The target is a RelE/ParE family toxin from a type II toxin-antitoxin system of Nisaea: MKWRLEIDARAAKELRTFPADIKARILRIGELLTEFGPENVGQPHVRHLKDKLWEIRASGRDGIGRALYFITEGRRIVILSVFIKKTRKAPDRETAKAIKRMLDHG

The starting design was an 86-residue minibinder: MLEKFKEVLELLNNGKIKEASKVFEDDDYVAILTRYKKDEDYKDLILMVKSKKYGIVYIGLVDSLEEIKEALEFGLKALKEKEEEQ

Modelled complex:
């Protein structure tokens, strides 16, 4: 069975405001996760944050997009929140938001 | 090894090869640089490291020699980690 990429509706709304190149690269990395399996796509495009939570990092002309996601049963990869920031660490607020949304998914 | 990657990158960007090219191979692994086509024109290439024992251990997007070098380093690290898991 193939992997599936899903986007939390709130994250999809956040993503609509992104520059087109950053949005495209986030979605491209998401496609790689589904095509090759999340365990095979590596740094610097993805990294583990904590527990079930992972991060896509997508460079564009005007910044670095970040998408927090988790892997759940049924071979589903769910993007929980997206933001643009230049720091190495995900902000605590964005991480907490993603964890809260993750609990909504199960 | 980086010179072979540079040569293949130029051939892919010039359109002389369109998909996959093995850019390094030995007894343990193969490194492949390939253009992954989608509905949209997408200029990023994929670097893949495949272990001959364990299969694919690394996939990364690259669009420059610097990114290829970095991706290869991560791919070989992933290979070493896979071998150590026994």

The site on the target ran along a helical stretch from Ala24 to Asn40 and into the loop from Val41 to His45. It offered charged residues such as Arg25, Arg28 and Glu35 alongside the nonpolar Ile29, Leu32 and Phe36. Each candidate was made from, and compared with, the best design so far, called the parent. All structures and binding outcomes here were computed, not measured in a lab.

The first candidate, Leu61His, was strongly disfavored by the calculation. On the binder's fourth strand, Leu61 had nestled against target Arg28, Ile29 and Leu32, while its backbone hydrogen-bonded to target His45. With histidine, the model could not place the binder reliably. A polar ring was probably a poor match for this largely greasy spot.

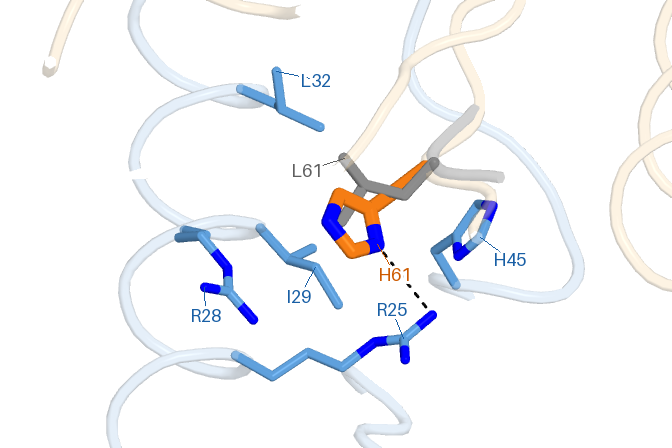
Leu61His near target Arg28, Ile29, Leu32 and His45, with the old side chain in gray, the new one in orange and target residues in blue. Throughout, dashed lines are the polar contacts of just the one model drawn; the discussion ignores those that don't recur across predictions.

Ile59Leu, on the same strand, was disfavored. Both side chains touched target Phe36, Asn40 and Val41, and both versions kept backbone hydrogen bonds to target Asn40 and Gly42. The contacts did not explain the loss, though isoleucine's branching close to the backbone generally suits a strand.

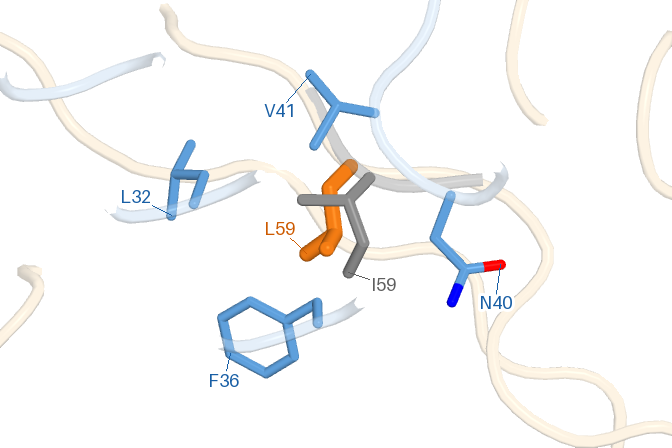
Ile59Leu beside target Leu32, Phe36, Asn40 and Val41.

The calculation heavily disfavored Tyr58Leu. Also on the fourth strand, Tyr58 had lain against target Gly42 and hydrogen-bonded to the backbone of target Gln43. Leucine offers neither a flat ring nor a hydroxyl, which may be why no dependable binding arrangement emerged.

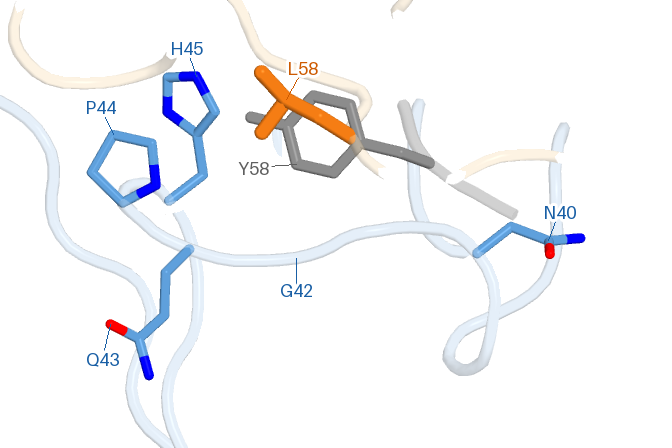
Tyr58Leu beside the target's Gly42, Gln43 and Pro44.

Leu61Glu/Glu70Arg was strongly disfavored too, leaving the binder's position uncertain. Glu70, in the binder's third helix, had only grazed target Pro44, whereas Leu61 had been well packed. Putting a charge beside target Ile29 and Leu32 seemed the likelier problem, but the two replacements were not tested apart.

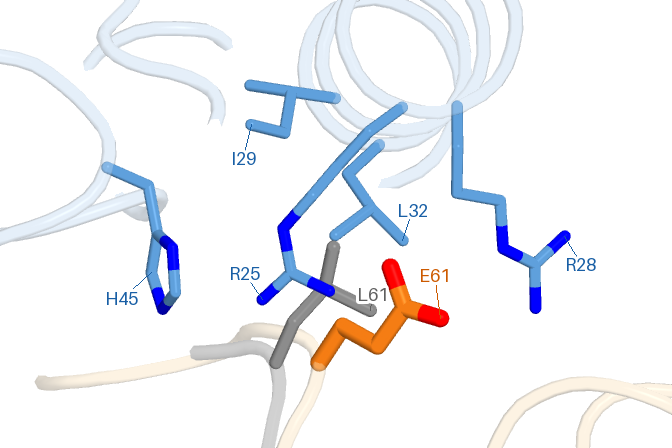
Leu61Glu, with the variant laid onto the parent's pose, near target Arg28, Ile29 and Leu32.

Tyr36Asp/Ile56Leu, which changed two loop residues, was disfavored by the calculation. Tyr36 had touched target Glu35 and made a backbone hydrogen bond to target Arg28. Aspartate formed a salt bridge with that arginine instead, and Leu56 added target Phe36 to the existing contact with Asn40. Binder Glu67 and Glu70 also gained contacts, but Tyr42, Ile46 and Met48 lost theirs with target Arg28, Leu32 and Phe36, respectively. The lost packing may have outweighed the new charge pairs, although neither replacement could be blamed alone.

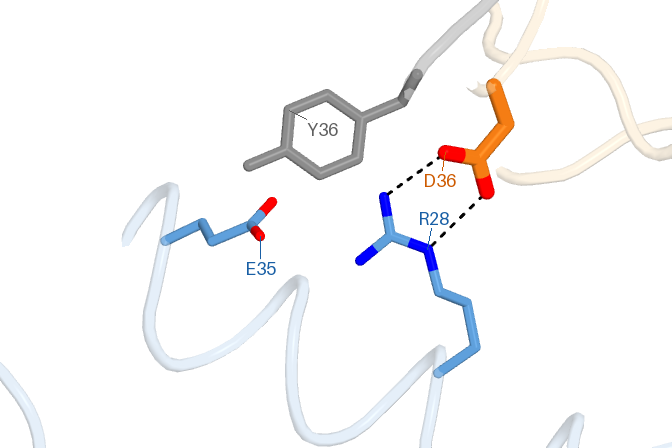
Tyr36Asp with target Arg28 and Glu35.

Tyr58Glu was disfavored by a wide margin, and the model found no convincing complex. Glutamate cannot cover target Gly42 as a ring does, or donate a hydrogen bond to the target's backbone. Leucine had the same shortcomings, suggesting that neither bulk nor polarity alone was enough here.

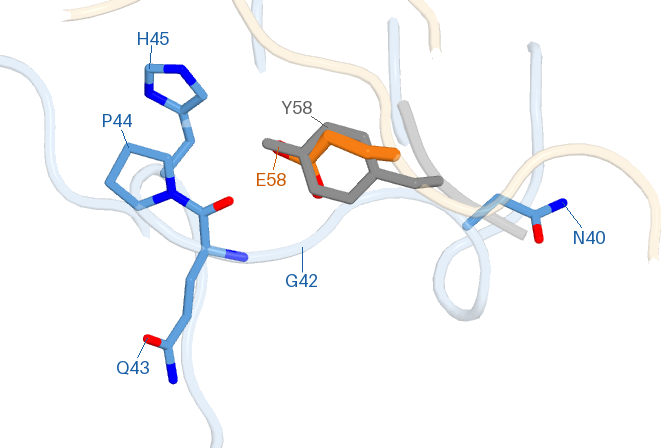
Tyr58Glu beside target Gly42, Gln43 and Pro44.

Ile46Leu left the calculation essentially unmoved, and the parent stayed. On the binder's third strand, leucine kept isoleucine's contact with target Leu32 and also reached target Phe36, which binder Met48 stopped touching. One nonpolar contact appeared to have been traded for another.

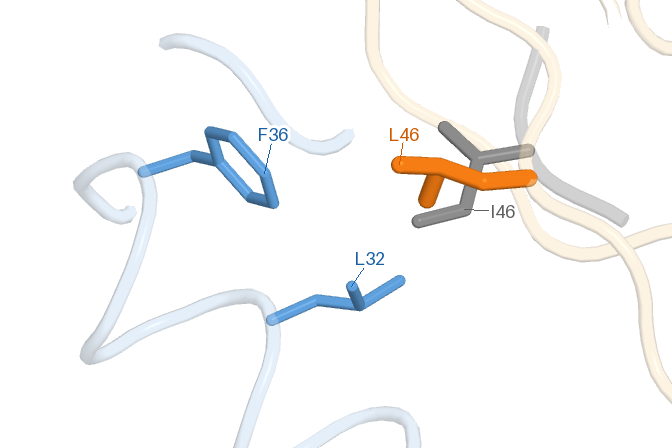
Ile46Leu next to target Leu32 and Phe36.

The calculation strongly disfavored Leu61Tyr/Phe74Leu. Phe74, in the binder's third helix, had rested on target Gln43 and Pro44. This pair removed that ring and put a bulky one in Leu61's place by target Ile29 and Leu32. The binder could not be docked with confidence, and either replacement might have been responsible.

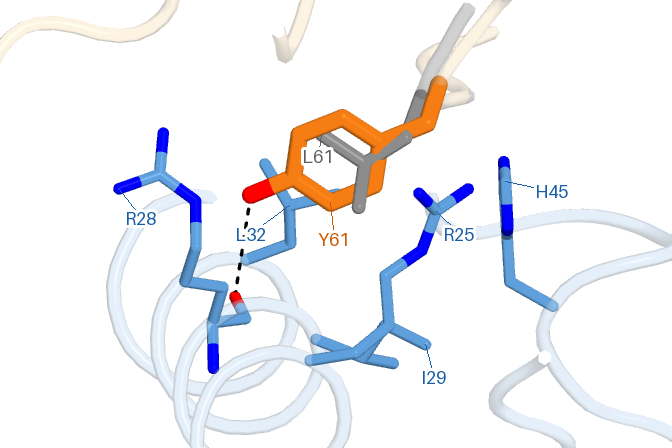
Leu61Tyr near target Arg28, Ile29, Leu32 and His45.

Tyr42Ser was neither favored nor disfavored, and it was not kept. Tyr42, in the binder's second helix, had leaned on target Arg28, which serine hardly reached. Meanwhile binder Asp39 formed a salt bridge with that arginine and Glu70 settled against target Pro44, perhaps making up the difference.

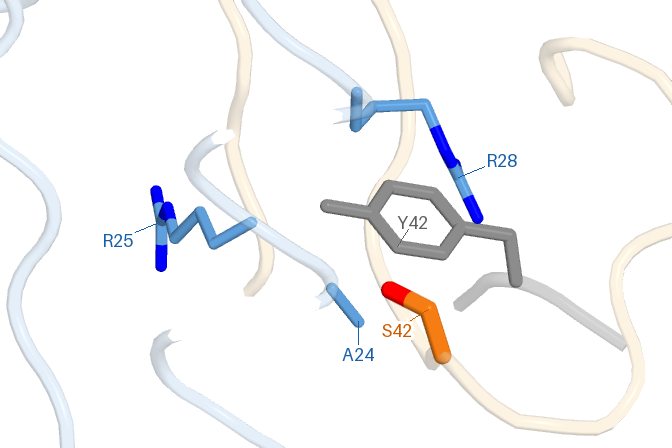
Tyr42Ser with target Ala24, Arg25 and Arg28.

Asp44Phe was favored by the calculation and became the parent. The loop aspartate had formed a salt bridge with target Arg25, whereas phenylalanine lay across target Ala24, Arg25 and Arg28. Binder Tyr42 also moved from Arg28 to target Ala20 and Asp21, hydrogen-bonding to the latter's backbone. Arginine has a long carbon stem and a flat charged end, both of which can sit against a ring, so covering this surface was plausibly worth more than an exposed charge pair.

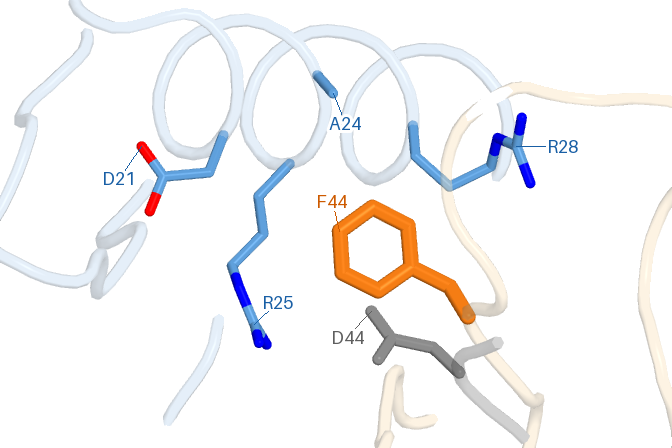
Asp44Phe with target Asp21, Ala24, Arg25 and Arg28.

The calculation favored Tyr42Lys/Asp63Ala, and both replacements were carried forward. Lys42 had no lasting hold on the target, giving up tyrosine's contacts with Ala20, Asp21 and Ala24. In a binder loop, Ala63 merely brushed target Arg25, where aspartate had made a salt bridge. Elsewhere, binder Val57, Tyr58 and Lys82 gained contacts with target Asn40, His45 and Glu39, respectively, while binder Lys37 lost a salt bridge to target Glu31, and Met48 and Ile56 left target Phe36. The local changes did not explain the gain, which may have come from a shift in overall fit and could not be assigned to either replacement.

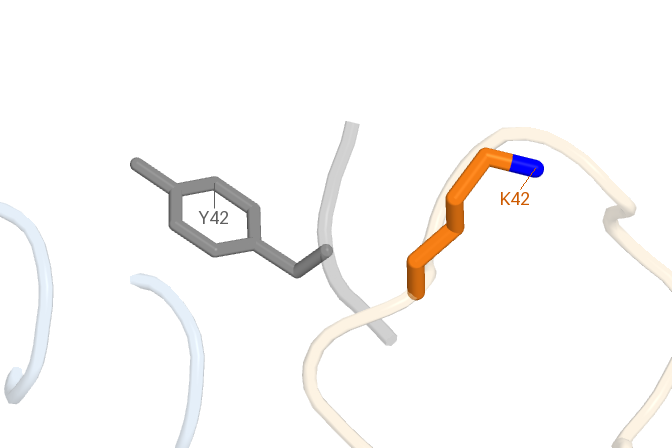
Tyr42Lys, with the old binder laid onto the new pose and no target residue close enough to be drawn.

Tyr36Arg was favored, making this candidate the new parent. By then Tyr36 had been resting against target Arg28, Leu32, Glu35 and Phe36. Arginine instead formed a salt bridge with Glu35, despite coming close to the like charge of Arg28. Binder Met48 and Ile56 regained target Phe36 and Lys42 reached target Ala24, while Ile46, Val57 and Lys82 each gave up a contact. Pairing with Glu35 probably helped, which would fit the earlier result with aspartate here, though that candidate carried a second replacement.

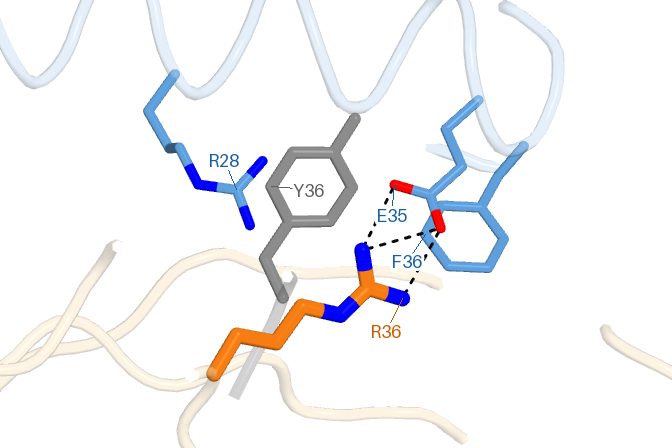
Tyr36Arg, with the old binder laid onto the new pose, near target Arg28, Glu35 and Phe36.

Phe74Tyr made no real difference to the calculation and was left out. Either ring sat against target Gln43 and Pro44, and the added hydroxyl found no hydrogen-bonding partner on the target.

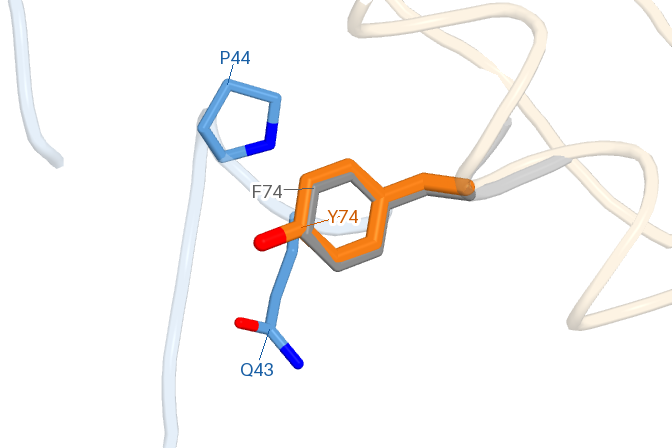
Phe74Tyr beside target Gln43 and Pro44.

Asp39Ile/Phe74Tyr was strongly disfavored. Tyr74 again kept its contacts and had been neutral alone, which pointed to Asp39Ile. In the binder's second helix, Asp39 had lain against target Arg28 and formed a salt bridge with it, while isoleucine made no consistent contact. Binder Asp41 took over the pairing, but Lys42 and Phe44 lost touch with target Ala24. Asp39 may therefore have helped seat this whole part of the binder.

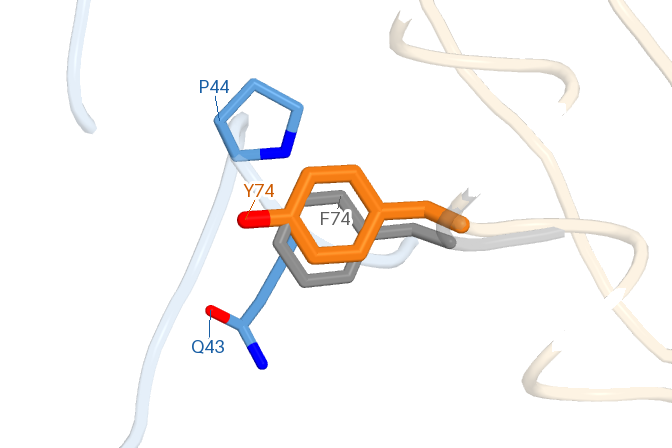
Phe74Tyr, one of this candidate's two replacements, with target Gln43 and Pro44.

The calculation sharply disfavored Ile59Tyr, producing no trustworthy placement. In the parent, Ile59 fitted among target Leu32, Phe36, Asn40 and Val41, with its backbone bonded to Asn40 and Gly42. Since even leucine had done worse here, the spot seemed sensitive to shape, and tyrosine was probably too large.

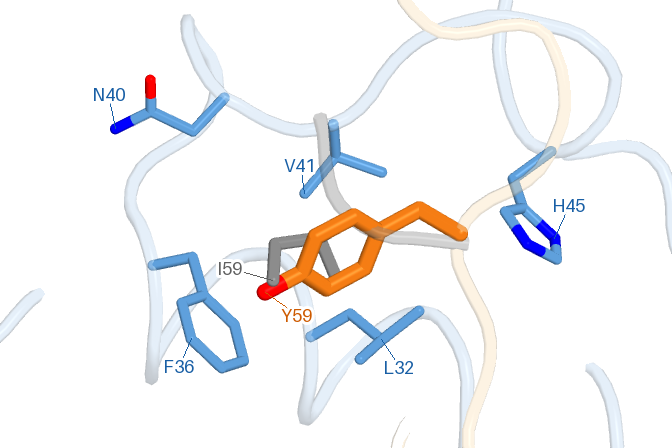
Ile59Tyr among target Leu32, Phe36, Asn40 and Val41.

Tyr58Val/Phe74Gln was strongly disfavored by the calculation, and the binding mode became unclear. It removed both rings that had covered the target's loop from Gly42 to Pro44. The result agreed with the other losses of Tyr58, but the share due to Phe74Gln remained unknown.

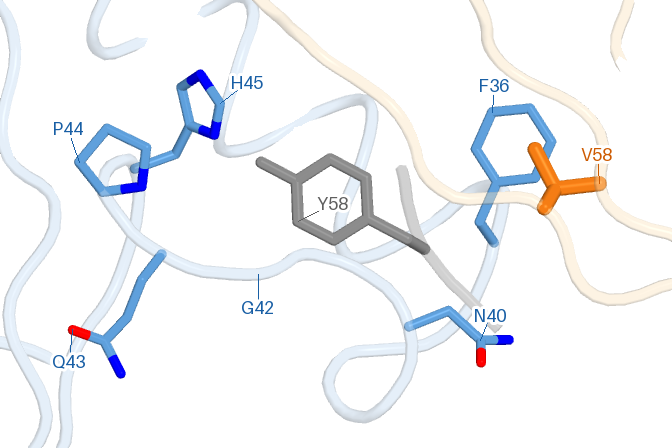
Tyr58Val, with the variant laid onto the parent's pose, near target Gly42, Gln43 and Pro44.

The best design carried Tyr36Arg/Tyr42Lys/Asp44Phe/Asp63Ala. The calculation strongly favored it over the start and modelled its interface with confidence. Its sequence was: MLEKFKEVLELLNNGKIKEASKVFEDDDYVAILTRRKKDEDKKFLILMVKSKKYGIVYIGLVASLEEIKEALEFGLKALKEKEEEQ

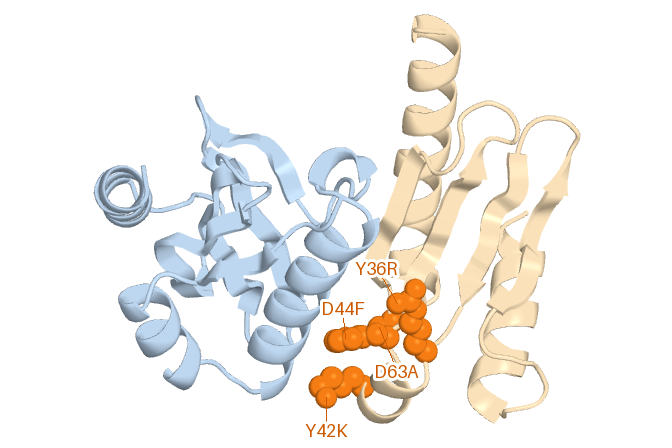
The whole final complex, with the target in pale blue, the binder in pale orange and side chains that differ from the start as orange spheres.

For this target, the predictions favored a binder strand that hydrogen-bonded along the backbone at target Asn40 and Gly42 and carried three well-fitted side chains. These were Tyr58 over target Gly42 and Gln43, Ile59 against target Phe36 and Val41, and Leu61 against target Ile29 and Leu32. Nonpolar side chains at binder positions 46, 48 and 56 completed the cover of target Leu32 and Phe36, with isoleucine or leucine serving at 46. At binder position 74, either phenylalanine or tyrosine suited target Gln43 and Pro44.

Along the target's charged helix, the predictions favored a ring at binder position 44 across Ala24, Arg25 and Arg28, an aspartate at 39 paired with Arg28, and an arginine at 36 paired with Glu35. Binder position 42 was more forgiving. They argued against removing the ring at 58, reshaping or enlarging 59, putting polar or bulky residues at 61, and trading the charge at 39 for a nonpolar side chain. Salt bridges deserved judging one at a time: the one from binder Asp39 appeared to matter, while those from Asp44 and Asp63 were given up as predicted binding improved.